Q: The target is methylglyoxal synthase: MKKHTLIAIIAHDNKKADMIQFLIKNGIVLQHDKIKLIATGILGRNAEKSGFKVKKMLPCLMGGDAQIASKVAQGKINVVFMFTDPLVTNAHEVDIKMLVRICDVHNVPLATNEATAQLFLNAIVQRL

The starting minibinder is: DDEEEIYEEFFLDFLIRIEEGEDPEEVLEEMAERFYERYKGYEDIEDILLDAAEVAFEFLLDNGYDEEEAKALLIAFHDAFQDIEDENQ

Modelled complex:
């Protein structure tokens, strides 16, 4: 039985387009039947418009980041791509500290930028 | 539109039942079951659920909830729905 890799994607508002570009650039890999995507709701709708199958949580404004953190804590998520803008201080954006802490506690790889996500994805590809 | 009124009616019923003393978690689970029964068979049920959550968020804020309270309720509702969806697949 071959295991699936569940990748969670999250992004600050001004990084959502960057996340979609990253998905498109890596579309062959990310649409592999062993790769599953889960996303906060707005990002997930955007990913679906670009042709990706994705399970959608709530938008971040309504707690989607908390839902993803909970799934990390339950051991359901293998890796998190969380594209953040280090200049954002808006309380309505992704709760970065919570997600970093939960990923660290549960030993789940977390990429906060495209370069790191690309390195992680390259490693995942080698094991497909 | 007509679907927004339906979504608001779900959450109005929630508010009434809570005011009458019912347990919020039990009411949210029953709401998730009713929502699933109403929309099962629609291919876009996940998008319908997100549209409903957006309407509900505004409705709850308009009815005295702060953002953290509204988020907690919507997380509980959405999680209950996904559990029901998983049980029926």
């Amino acid at each position: 039985m071959k295991k699936h890799t569940l990748i969670a994607i999250i992004a600050h508002d001004n990084k959502k387009a960057d996340m979609i570009q990253f998905l498109i650039k890596n579309g062959i890999v990310l649409q592999h039947d062993k790769i599953k995507l889960i996303a906060t709701g707005i990002l997930g709708r955007n990913a679906e418009k670009s042709g990706f199958k994705v399970k959608k949580m709530l938008p971040c404004l309504m707690g989607g980041d908390a839902q993803i953190a909970s799934k990390v804590a339950q051991g359901k998520i293998n890796v998190v791509f969380m594209f953040t803008d280090p200049l954002v201080t808006n309380a309505h954006e992704v709760d970065i500290k919570m997600l970093v802490r939960i990923c660290d506690v549960h030993n789940v790889p977390l990429a906060t930028n495209e370069a790191t996500a690309q390195l992680f994805l390259n490693a995942i590809v080698q094991r497909l | 539109d007509d679907e927004e009124e339906i979504y608001e009616e779900f959450f109005l019923d929630f508010l009434i039942r809570i005011e009458e003393g019912e347990d919020p978690e039990e009411v949210l689970e029953e709401m998730a079951e009713r929502f699933y029964e109403r929309y099962k068979g629609y291919e876009d049920i996940e998008d319908i659920l997100l549209d409903a959550a957006e309407v509900a968020f505004e409705f709850l804020l308009d009815n005295g909830y702060d953002e953290e309270e509204a988020k907690a309720l919507l997380i509980a509702f959405h999680d209950a729905f996904q559990d029901i969806e998983d049980e029926n697949q």

A: All structures and effects on binding described here are computed predictions, not measurements.

Q: The first candidate is D47Y/I75Y/D79V. Binder Asp47 forms salt bridges with target Arg45 and Lys56, Ile75 rests against target Gly63 and Gln67, and Asp79 hydrogen-bonds to that glutamine. What happens?

A: Predicted affinity falls sharply, and the binder cannot be placed reliably. Lost polar pairings or crowding by tyrosine could be responsible.

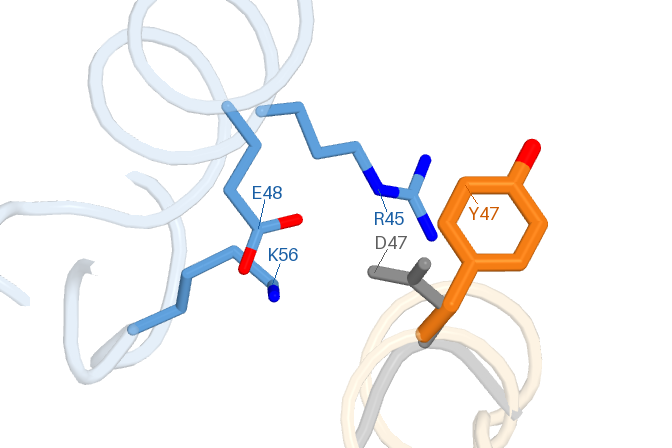
D47Y is overlaid on the earlier pose, with the old side chain gray, the new one orange, and target Arg45, Glu48 and Lys56 blue. Each close-up shows one of several predicted models, with close polar atoms joined by dashes; the description keeps to bonds found in a majority of the models.

Q: What about L50F/L74R? Binder Leu50, in helix 3, nestles among target Gly41, Arg45, Lys56 and Leu58, while Leu74, in helix 4, touches target Met62.

A: This is expected to reduce affinity greatly, and no dependable pose emerges. Phenylalanine may be too large, or arginine too polar for a nonpolar contact.

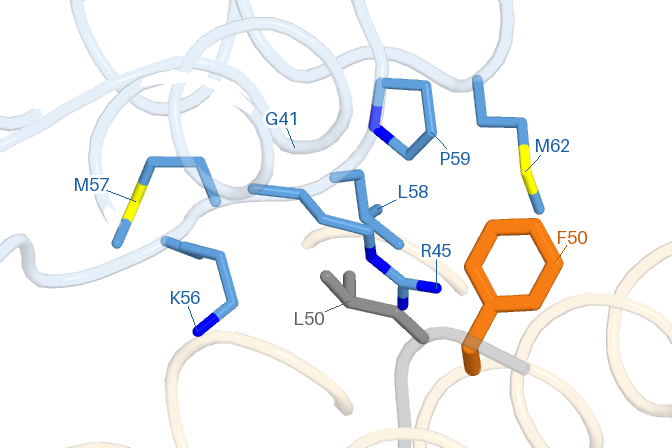
L50F is shown with target residues including Gly41, Arg45, Lys56 and Leu58.

Q: And D2Y/D47N/I75V? Binder Asp2, in helix 1, has no stable target contact; Asp47 makes its salt bridges near target Glu48, and Ile75 meets target Gly63 and Gln67.

A: Predicted affinity is about unchanged, so the start remains the running best. Valine keeps isoleucine's contacts. Asn47 loses the salt bridges but retains a backbone hydrogen bond to target Arg45 and bonds to Glu48. Relief of repulsion between the two acids may offset the loss.

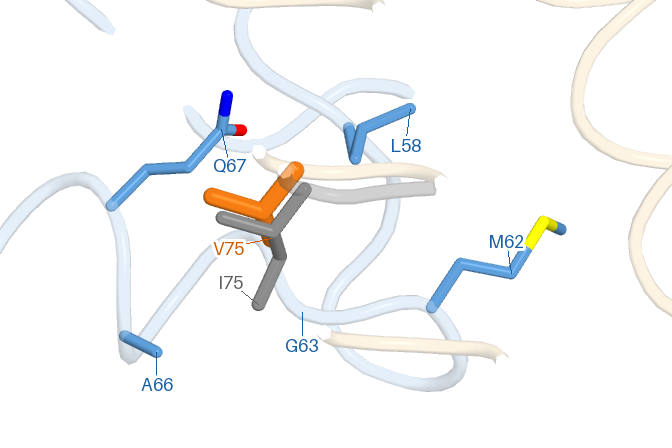
I75V appears with target Leu58, Met62, Gly63, Ala66 and Gln67.

Q: Binder Lys71, in helix 4, lies against target Met62. How does K71Y fare?

A: It is expected to reduce affinity severely, leaving the binder's placement uncertain. A rigid ring may not fit where a slender, flexible chain does.

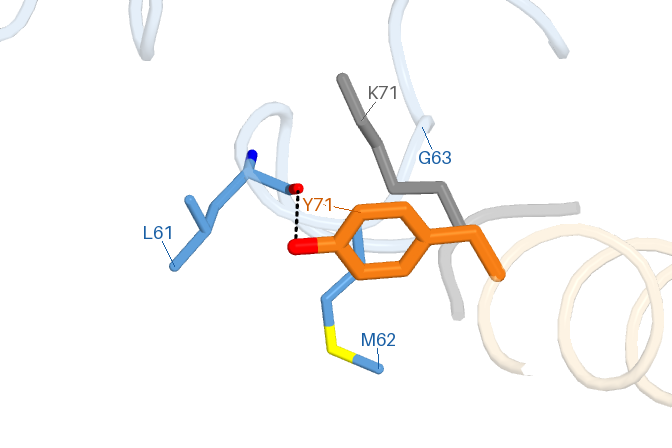
K71Y is shown beside target Leu61, Met62 and Gly63.

Q: What does A80S do? Binder Ala80 is in helix 4, without a lasting target contact.

A: Predicted affinity holds level, and the replacement is not kept. Serine makes no lasting contact either, which probably explains the indifference.

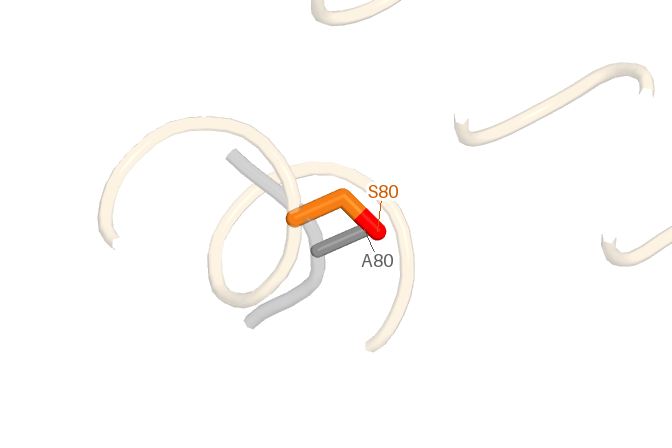
A80S is shown, with no target residue close enough to draw.

Q: D1S/K71R changes binder Asp1, a loop residue with no regular target partner, and Lys71, against target Met62. What is the result?

A: The pair is expected to enhance affinity and becomes the running best. Ser1 has no regular partner, and Arg71 still meets target Met62. Arginine preserves charge and flexibility with a broader tip, which may help, though neither replacement is tested alone.

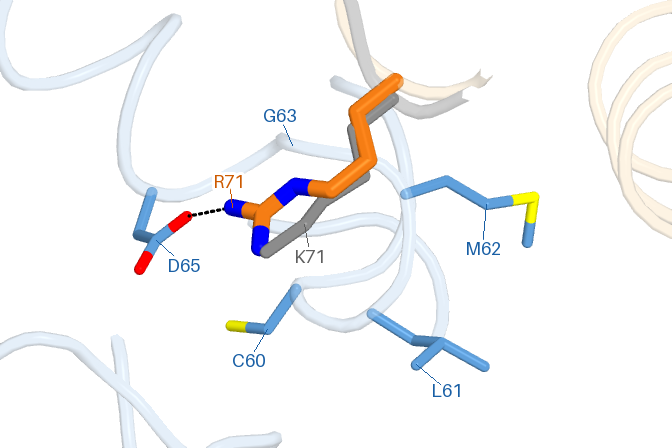
K71R appears with target Cys60, Leu61, Met62, Gly63 and Asp65.

Q: From there, what about L50S/R71I? Binder Leu50 sits among target Gly41, Arg45, Lys56 and Leu58, and Arg71 touches target Met62.

A: Predicted affinity falls steeply. Ser50 only grazes target Arg45 and Pro59, although Ile71 still reaches target Met62. Binder Asp47 loses its backbone hydrogen bond to target Arg45, and binder Phe57 loses target Leu61. Serine may leave a gap that loosens the interface, but isoleucine could contribute too.

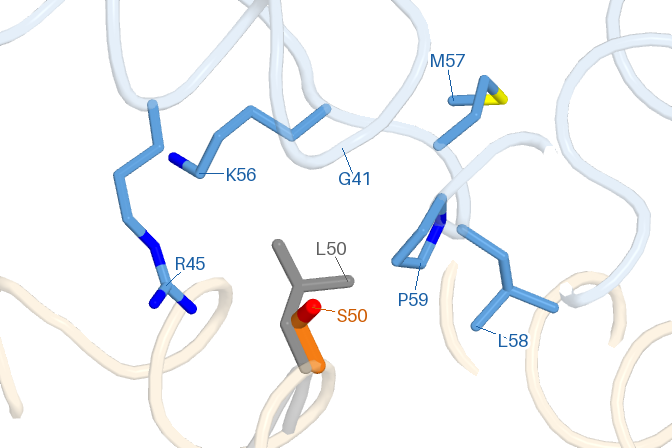
L50S is shown with target residues including Arg45, Lys56, Leu58 and Pro59.

Q: A70V/L73I/I75V alters helix 4. Binder Ala70 and Leu73 lack stable target contacts, while Ile75 touches target Gly63 and Gln67. How does it compare?

A: Predicted affinity rises, and all three replacements join the running best. Val75 keeps the same partners, and the other two gain none, so the contacts do not explain the gain.

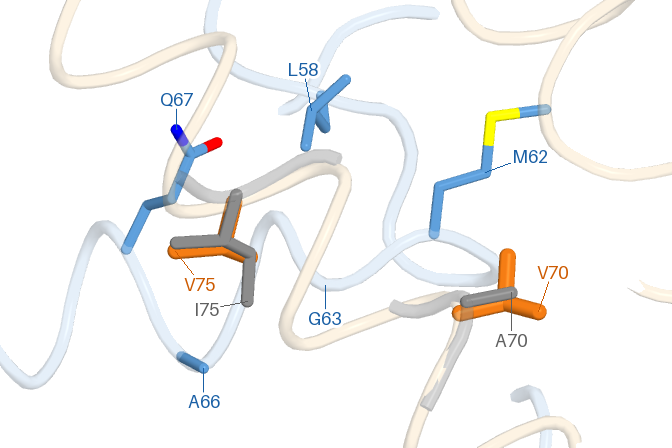
I75V and A70V appear with target residues including Gly63 and Gln67.

Q: What of D47Q/A53L/F57D in helix 3? Binder Asp47 pairs with target Arg45 and Lys56, Ala53 brushes target Leu58 and Met62, and Phe57 covers target Leu61 and Met62.

A: This candidate is expected to reduce affinity drastically, and its pose is unreliable. A charge facing nonpolar side chains is a plausible cause, as is crowding by leucine.

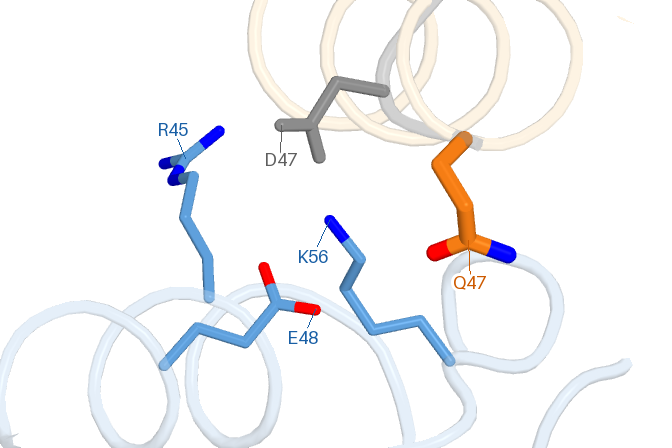
D47Q is shown with target Arg45, Glu48 and Lys56.

Q: And E87A? Binder Glu87, late in helix 4, has no persistent target contact.

A: Predicted affinity scarcely moves, so glutamate stays. Alanine has no persistent contact either. Elsewhere, binder Arg71 trades a hydrogen bond to the backbone of target Leu61 for packing against that residue, perhaps an even exchange.

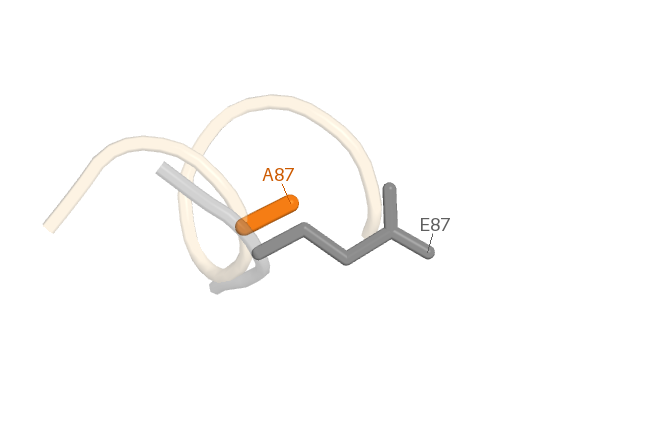
E87A is pictured with no target residue in drawing range.

Q: Binder Glu54 leans on target Met62, and Phe57 on target Leu61 and Met62. What follows from E54K/F57Y?

A: Predicted affinity falls. Both new side chains keep the same partners, so contacts alone give no explanation. The added hydroxyl may suit this nonpolar patch poorly, or the charge reversal may be unfavorable.

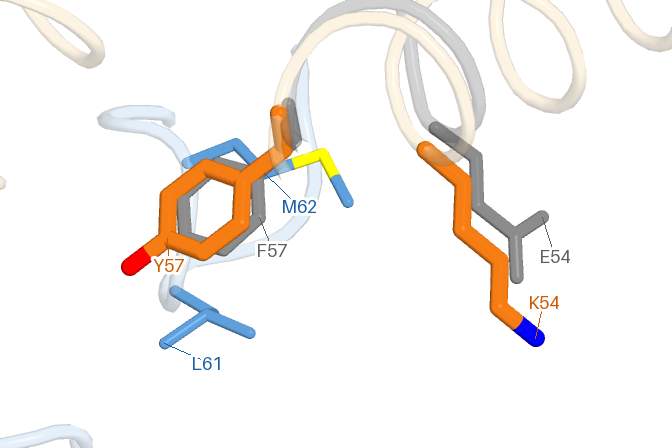
F57Y and E54K are shown with target Leu61 and Met62.

Q: How about E22A, at a binder loop position that does not consistently touch the target?

A: It is expected to leave affinity much the same and is not carried forward. Alanine also lacks a consistent contact, and binder Arg71 adds packing against target Leu61 without evident benefit.

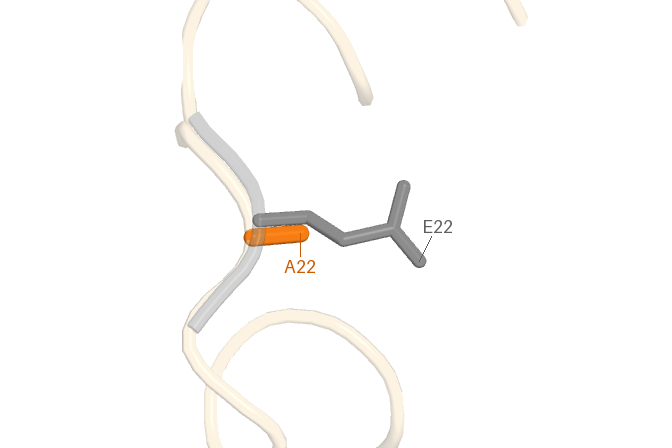
E22A appears with no target residue near enough to include.

Q: What happens with A53I/E54T/L74Y? Binder Ala53 lightly contacts target Leu58 and Met62, while binder Glu54 and Leu74 both press against that methionine.

A: There is a large fall in predicted affinity, with no trustworthy placement of the binder. Isoleucine and tyrosine may overfill the space around target Met62, and threonine may weaken the helix.

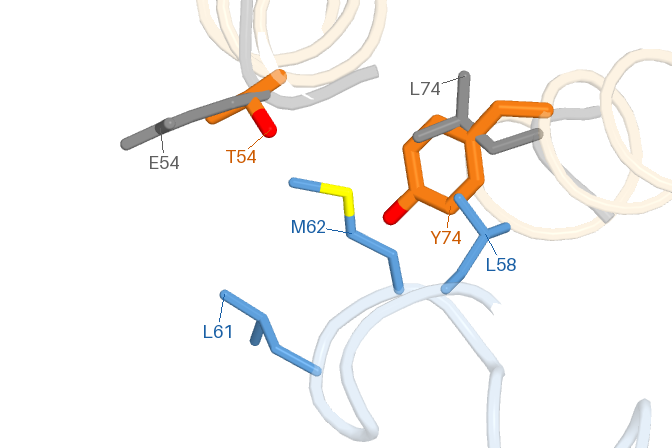
E54T and L74Y are shown with target Leu58, Leu61 and Met62.

Q: Binder Leu49, in helix 3, makes no sustained target contact. What does L49V do?

A: It is expected to enhance affinity and enters the running best. Val49 makes no sustained contact either. Binder Glu46 loses its salt bridge to target Lys56, Leu50 its contact with target Arg45, and Gln82 its contact with target Lys55. These losses do not explain the gain; the helix may settle differently.

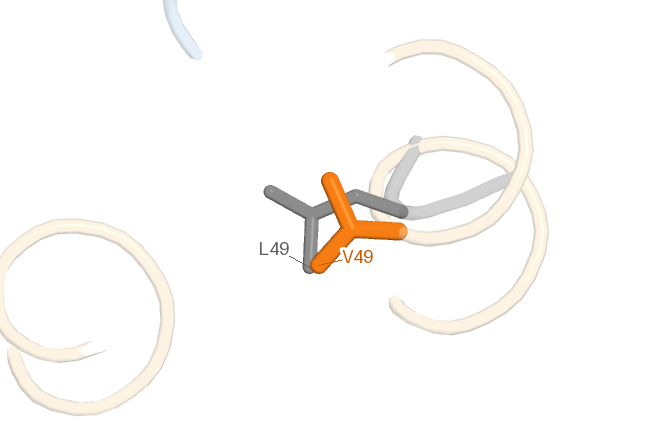
L49V is shown without target residues, none being close enough.

Q: And L50N/A53S? Binder Leu50 now rests on target Lys56 and Leu58, and Ala53 skims target Leu58 and Met62.

A: Predicted affinity falls. Asn50 hydrogen-bonds to the backbone of target Met57 and touches Pro59, while Ser53 keeps alanine's faint contacts. Binder Asp47 swaps its backbone hydrogen bond to target Arg45 for packing, Glu46 bonds to the backbone of target Lys56, and Gln82 regains target Lys55. These gains may not repay the loss of leucine's nonpolar packing.

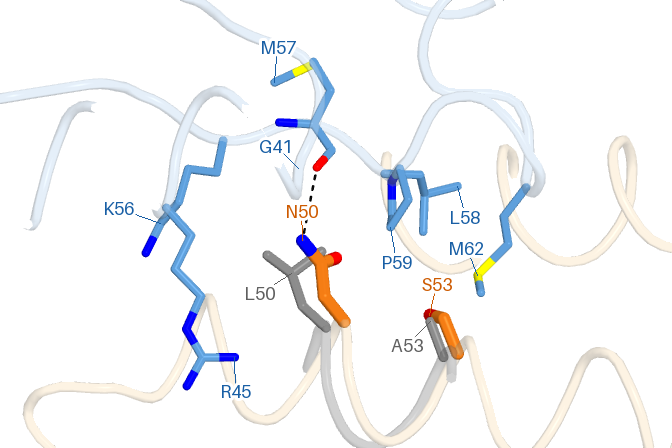
L50N and A53S appear with target residues including Lys56, Met57, Leu58 and Pro59.

Q: Binder Gln82, in helix 4, hydrogen-bonds to the backbone of target Lys56. How does Q82N fare?

A: Predicted affinity is essentially unchanged, so glutamine stays. Asn82 bonds to target Lys55 instead. Binder Asp47 loses its salt bridge and backbone bond to target Arg45, and Leu74 loses target Met62. Why these losses cost so little is unclear.

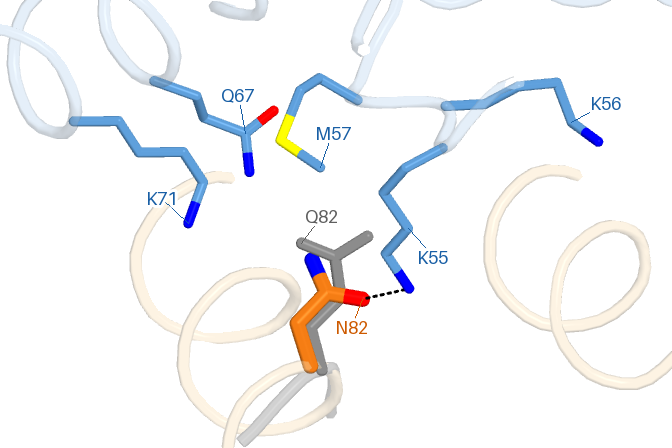
Q82N is shown with target residues including Lys55, Lys56 and Met57.

Q: Which design is best overall?

A: The one carrying D1S/L49V/A70V/K71R/L73I/I75V has far higher predicted affinity than the start and a confidently modelled interface. Its sequence is: SDEEEIYEEFFLDFLIRIEEGEDPEEVLEEMAERFYERYKGYEDIEDIVLDAAEVAFEFLLDNGYDEEEVRAILVAFHDAFQDIEDENQ

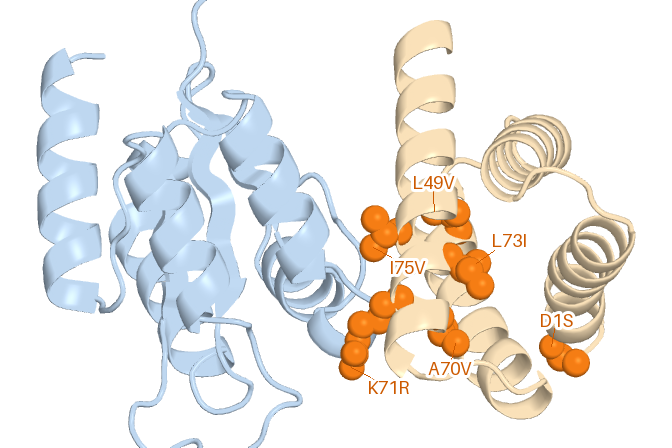
The final complex shows the target pale blue, the binder pale orange, and side chains differing from the start as orange spheres.

Q: What does this target want from a binder?

A: The predictions favor nonpolar packing by helices 3 and 4 around target Leu58, Leu61 and Met62, using binder Leu50, Phe57 and Leu74, with Glu54 and a small Ala53 alongside. Binder position 71 appears to suit a long, flexible, positive side chain, and position 75 a compact aliphatic one.

Polar contacts surround this patch. Binder Asp47 pairs with target Arg45 and Lys56, Asp51 with target Arg45, and Asp86 with target Lys55. Binder His78 and Asp79 hydrogen-bond to target Gln67, and binder Gln82 to the backbone of target Lys56. Asparagine seems tolerated at binder positions 47 and 82, and conservative replacements without direct contact can help, as L49V shows.

The predictions argue against tyrosine at binder position 71. Less certainly, because the replacements come in combinations, they disfavor polar or aromatic residues at 50, extra bulk at 53, 74 or 75, and aspartate or tyrosine at 57.